# Side-chain replacements in a minibinder against a gamma-glutamylcyclotransferase family protein

The target was a gamma-glutamylcyclotransferase family protein from Hyphomicrobiales.

Target sequence: MIAGGEGIVYFAYGSNMDTPRLRFRTSGCEVIGVATLVGHKLCFHKSSKDGSAKCDAFWTGSPTDLVVGVLYSIPVSQKLALDRAEGLSKGYEEATITVMTADAKAVDAVTYLASEGAIDESLKPYQWYKEFVENGAREHDLPEAYIQRYIVDVSAVPDPDESRDKTRRAEIAKAWPF

Starting binder sequence: MKRYNSKKYREAQKKMAKKFKKLFKKAIKFLSSSSSSSSFSDFDFEDFDPFALRKVFKKFMKDDGFDIFISVLKSLQ

All structures and binding changes described here were computed, and none was measured experimentally.

## K2V + K62R + D64E + L76W

This mutant was predicted to be neutral, and the starting binder remained the template. Binder L76 had rested against target A102, whereas the larger tryptophan also reached target V34, A35, M100 and T101. V2 shifted from target E93 to W59, and R62 stayed peripheral. Possibly offsetting the added contact, E64 lay near the like-charged target D65, and binder Q13 lost its hydrogen bond to the target V38 backbone.

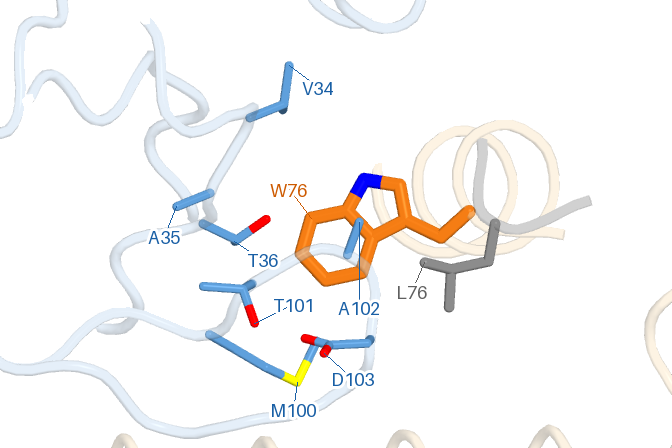
Binder L76W near target V34, A35, M100 and A102, with the old side chain in gray, the new one in orange and target residues in blue. These views use one predicted model apiece and draw its polar contacts as dashes; the discussion ignores those that don't recur across predictions.

## N5W + A12W + Q13L + D64W

Computed binding went down sharply, and the mutant could not be placed reliably on the target. In the template, binder Q13 hydrogen-bonded to the backbone of target V38 and T98, which a leucine side chain cannot do. Binder A12 lay against target W59, where tryptophan may have been too bulky. Binder N5 and D64 had only grazed the target.

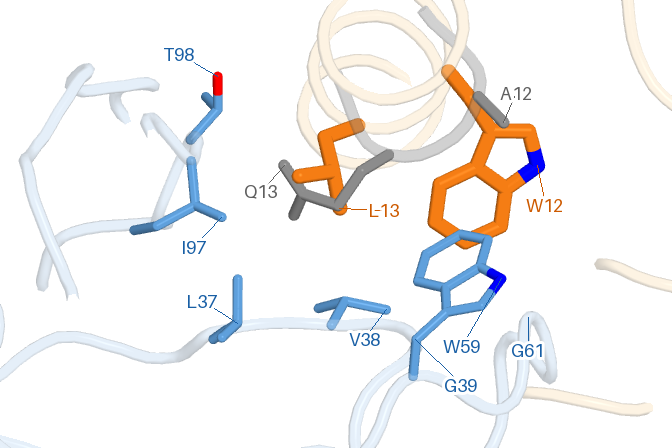
Binder Q13L and A12W beside target V38, W59, I97 and T98.

## Y9D + A17N + F20M + F60N

The mutant ranked far lower and gave no dependable binding mode. Binder Y9 had hydrogen-bonded to target H40 and leaned on W59 and I97, while F20 covered target T36, V38, L66 and M100. Losing both rings, with a charge introduced at position 9, plausibly undermined these largely nonpolar contacts. Binder A17 had adjoined target T98, and F60 had no persistent partner.

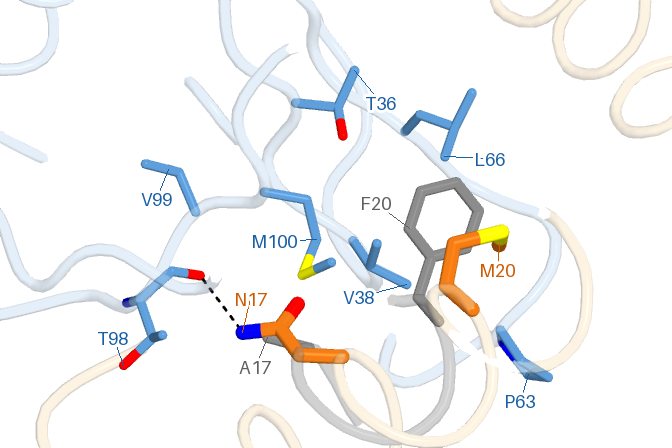
Binder F20M and A17N near target V38, L66, T98 and M100.

## Y9L + V72M + L76H

These replacements were predicted to be tolerated, without displacing the template. Binder L9 gave up the hydrogen bond to target H40 but still contacted W59, suggesting that the bond was dispensable in this setting. There may have been compensation from M72, which settled against target T36, and H76, which hydrogen-bonded to the target A102 backbone.

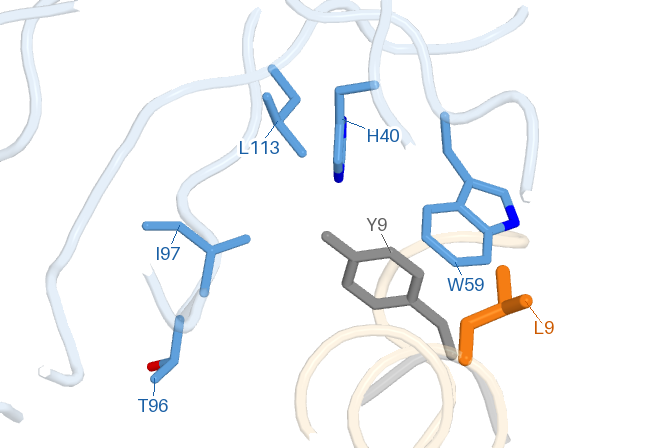
Binder Y9L beside target H40, W59 and I97.

## F60A + G65A + D67V

Computed binding was essentially unchanged, so the template was retained. Binder D67V removed a salt bridge to target R149, but binder D64 formed one instead, which may have covered the loss. The new methyl group of A65 met target T64, and binder position 60 lacked a steady contact with either side chain.

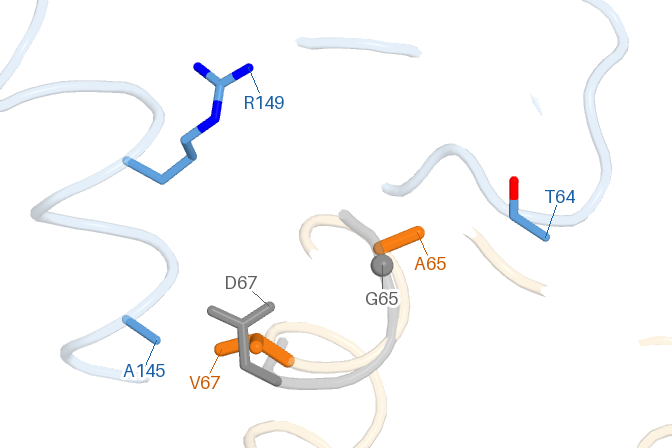
Binder G65A and D67V near target T64, A145 and R149.

## Y9T + F24E

This pair was predicted to be severely damaging, and the binder's position became uncertain. Threonine is shorter and more polar than the leucine tolerated at binder position 9 and may not have covered target W59. Glutamate put a charge where binder F24 had touched the nonpolar target M100. Either replacement could have been responsible.

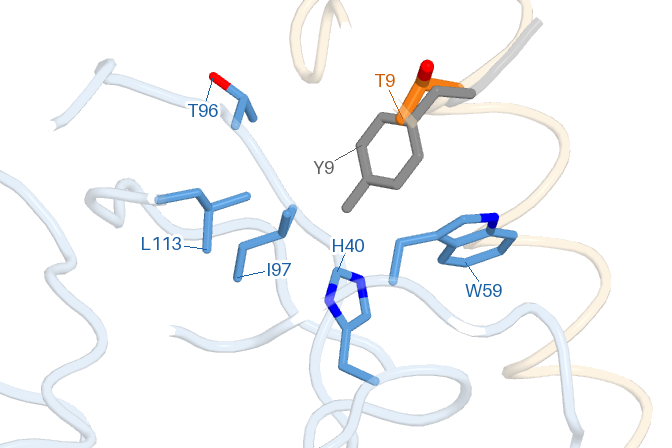
Binder Y9T beside target H40, W59 and I97.

## R3L + Y9F + Q13M + S71Y

The mutant scored far below the template, with no credible arrangement of the complex. Binder M13 lacked the amide that had bonded to the target backbone, and Y71 added a large ring where serine had fitted against target P143. R3L altered a contact with target F58. Y9F removed only a hydroxyl and, given the tolerance of leucine there, seemed a less likely cause.

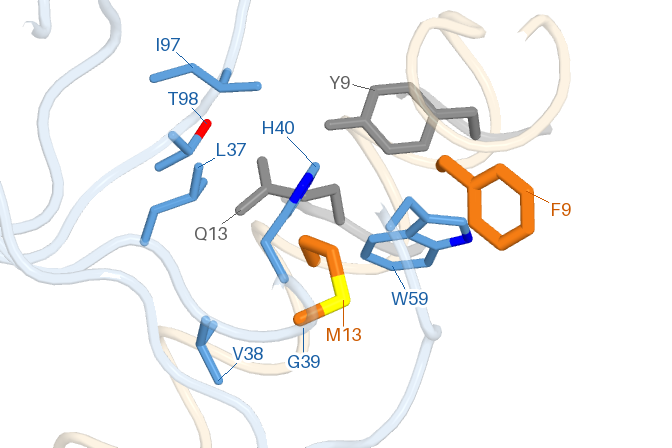
Binder Q13M and Y9F, laid onto the template's pose, near target V38, H40, W59 and T98.

## K21R + D67P + I68V

The combination ranked level with the template and was not adopted. Binder K21 had only skimmed the target, whereas R21 lay along M100, K105 and A106 and hydrogen-bonded to the A104 backbone. Perhaps balancing this, P67 forfeited the salt bridge to target R149, and the shorter V68 lost target Y150 while keeping L66, A145 and Y146. Binder Q13 also lost its bond to target V38.

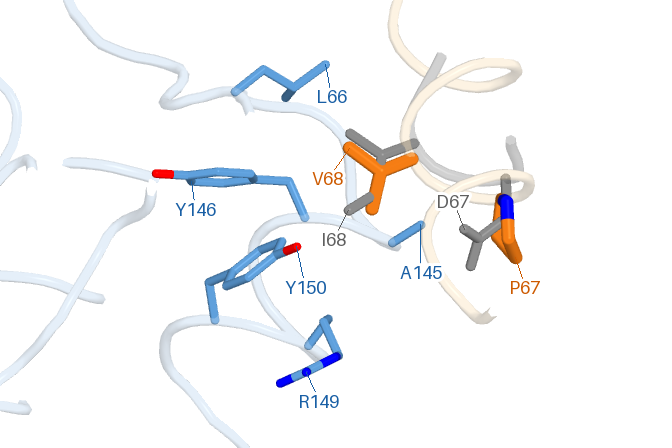
Binder I68V and D67P near target L66, A145, Y146, R149 and Y150.

## N5K + M16A + A17F + G65K

Computed binding went up, and this mutant became the template. Binder A17 had reached only target T98, but phenylalanine extended across V38, T98, V99, M100 and A106, a mostly nonpolar surface suited to an aromatic ring. K65 formed a salt bridge with target D65. A16 surrendered most of methionine's packing around target V38, W59 and P63, and K5 remained marginal. F17 and K65 were the likeliest contributors, although neither was tested alone.

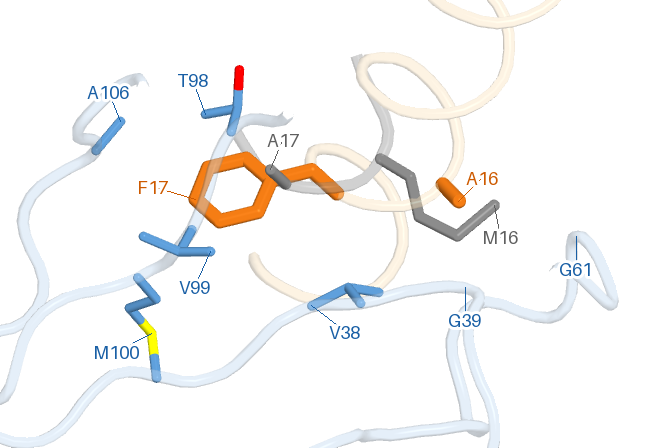
Binder M16A and A17F beside target V38, G61, T98, M100 and A106.

## K21M + K65Q

The two replacements were predicted to be beneficial and were carried into the template. Binder K21 had no consistent contact in the preceding design, whereas M21 made a hydrophobic contact with target M100. Q65 exchanged lysine's salt bridge for hydrogen bonds to target T64 and D65. A neutral amide thus appeared adequate at this polar loop, though the gain could have come from either replacement.

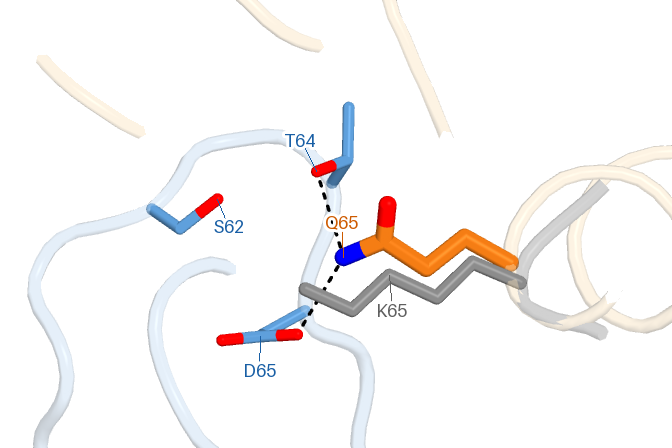
Binder K65Q beside target S62, T64 and D65.

## R3F + F24K + F60N + L76F

Predicted binding held steady, and the template stood. Binder F3 traded a salt bridge with target E116 for contact with W59. K24 still lay against target M100, presumably through its aliphatic stem, so a ring was not essential there. F76 kept leucine's partners, target M100 and A102, and N60 stayed at the margin.

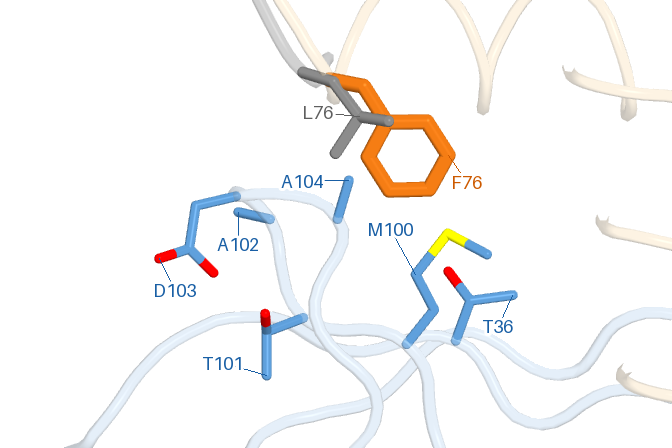
Binder L76F near target M100, A102 and D103.

## M1Y + Q13I + K14L

This set was predicted to be strongly deleterious. Binder I13 contacted target V38, W59 and P63 but could not reproduce glutamine's hydrogen bonds to the V38 and T98 backbone. L14 gained contact with target V38, T98 and M100, while Y1 hardly engaged. Binder Y4, Y9 and R10 lost their respective contacts with target E93, H40 and T96, suggesting that the N-terminal region had shifted unfavorably.

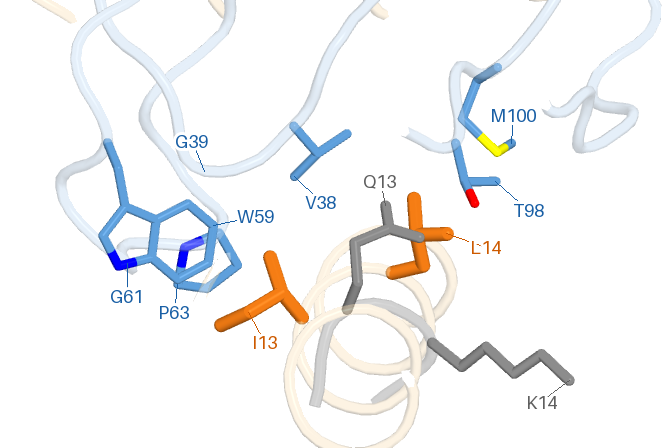
Binder Q13I and K14L near target V38, W59, P63 and T98, with the old binder laid onto the new pose.

## K5N + A16L + F17P + Q65G

The mutant ranked far below the template. Binder P17 retained only target T98 and M100 from phenylalanine's broad footprint, and proline may also have distorted the first helix. G65 abandoned the hydrogen bonds to target T64 and D65. L16 added packing around target V38 and W59, evidently too little to compensate, and N5 was peripheral.

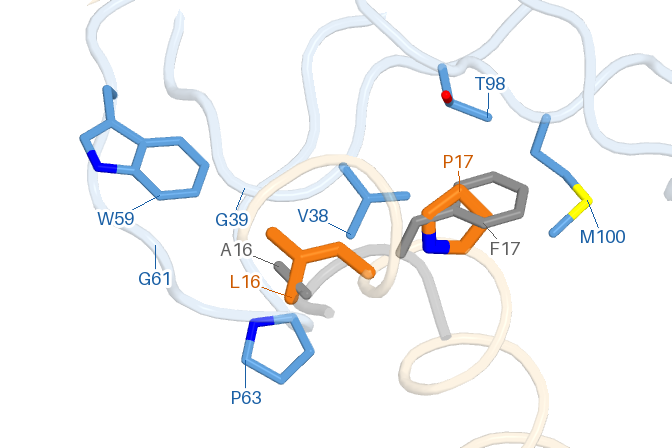
Binder F17P and A16L beside target V38, W59, T98 and M100.

## F17M + F20Q + D67M

Computed binding fell steeply. Binder M17 no longer reached target V99 or A106. Q20 gained a hydrogen bond to the target P63 backbone but lost L66 and M100, and binder M21 also lost M100. Position 67 remained marginal. The result suggested that flexible or polar side chains were poor substitutes for the two rings on this hydrophobic patch.

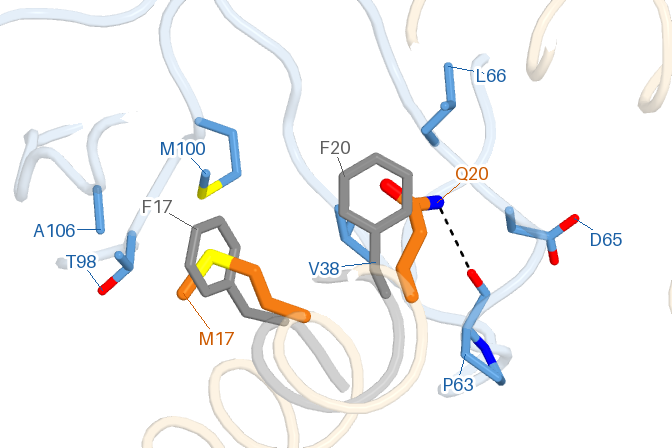
Binder F17M and F20Q near target V38, P63, L66, M100 and A106.

## D64S + I70Y + V72L

This mutant scored above the template and replaced it, although the contacts offered no clear explanation. Binder S64 gave up the salt bridge to target R149, Y70 had no stable target contact, and L72, like valine, only brushed target T36, L66, M100 and P143. Binder F24 gained target A104 and Q65 engaged target T64 more closely, so the benefit may have been indirect.

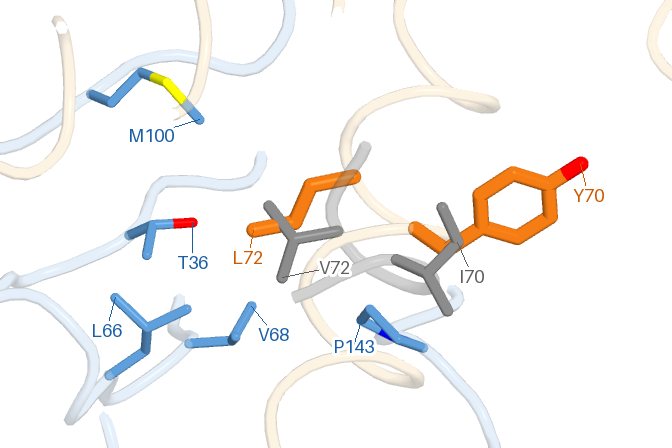
Binder V72L and I70Y, shown with target T36, L66, M100 and P143.

## Final design

The best design carried N5K + M16A + A17F + K21M + D64S + G65Q + I70Y + V72L. It ranked far higher than the starting binder, and its interface was predicted with confidence.

Final binder sequence: MKRYKSKKYREAQKKAFKKFMKLFKKAIKFLSSSSSSSSFSDFDFEDFDPFALRKVFKKFMKDSQFDIFYSLLKSLQ

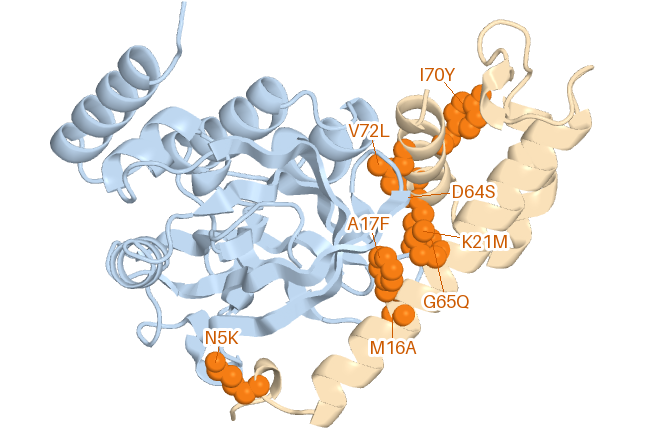
The final complex, with the target in pale blue, the binder in pale orange and side chains that differ from the start as orange spheres.

## What the predictions favored

The binder's first helix carried most of the modelled interface. The predictions favored aromatic rings at binder positions 17 and 20, over target V38 and M100, flanked by the nonpolar M21 and F24. They also favored glutamine at position 13, bonded to the backbone of target V38 and T98. Around target W59, the binder kept Y4, a small A12 and a sizeable hydrophobic residue at position 9, where tyrosine or leucine served.

In the binder's third helix, a neutral hydrogen-bonding residue at position 65 suited target T64 and D65. An aliphatic residue at 68 lay against target A145 and Y146, and a small serine at 71 against P143. Salt bridges to target R149 appeared dispensable, and larger side chains at binder position 76 brought no net gain in the combinations tried.

The predictions argued against hydrophobic replacements of binder Q13, loss of the rings at 17 and 20, short polar or acidic residues at 9, and proline within the first helix. Because every mutant combined several replacements, these preferences were inferences rather than isolated effects.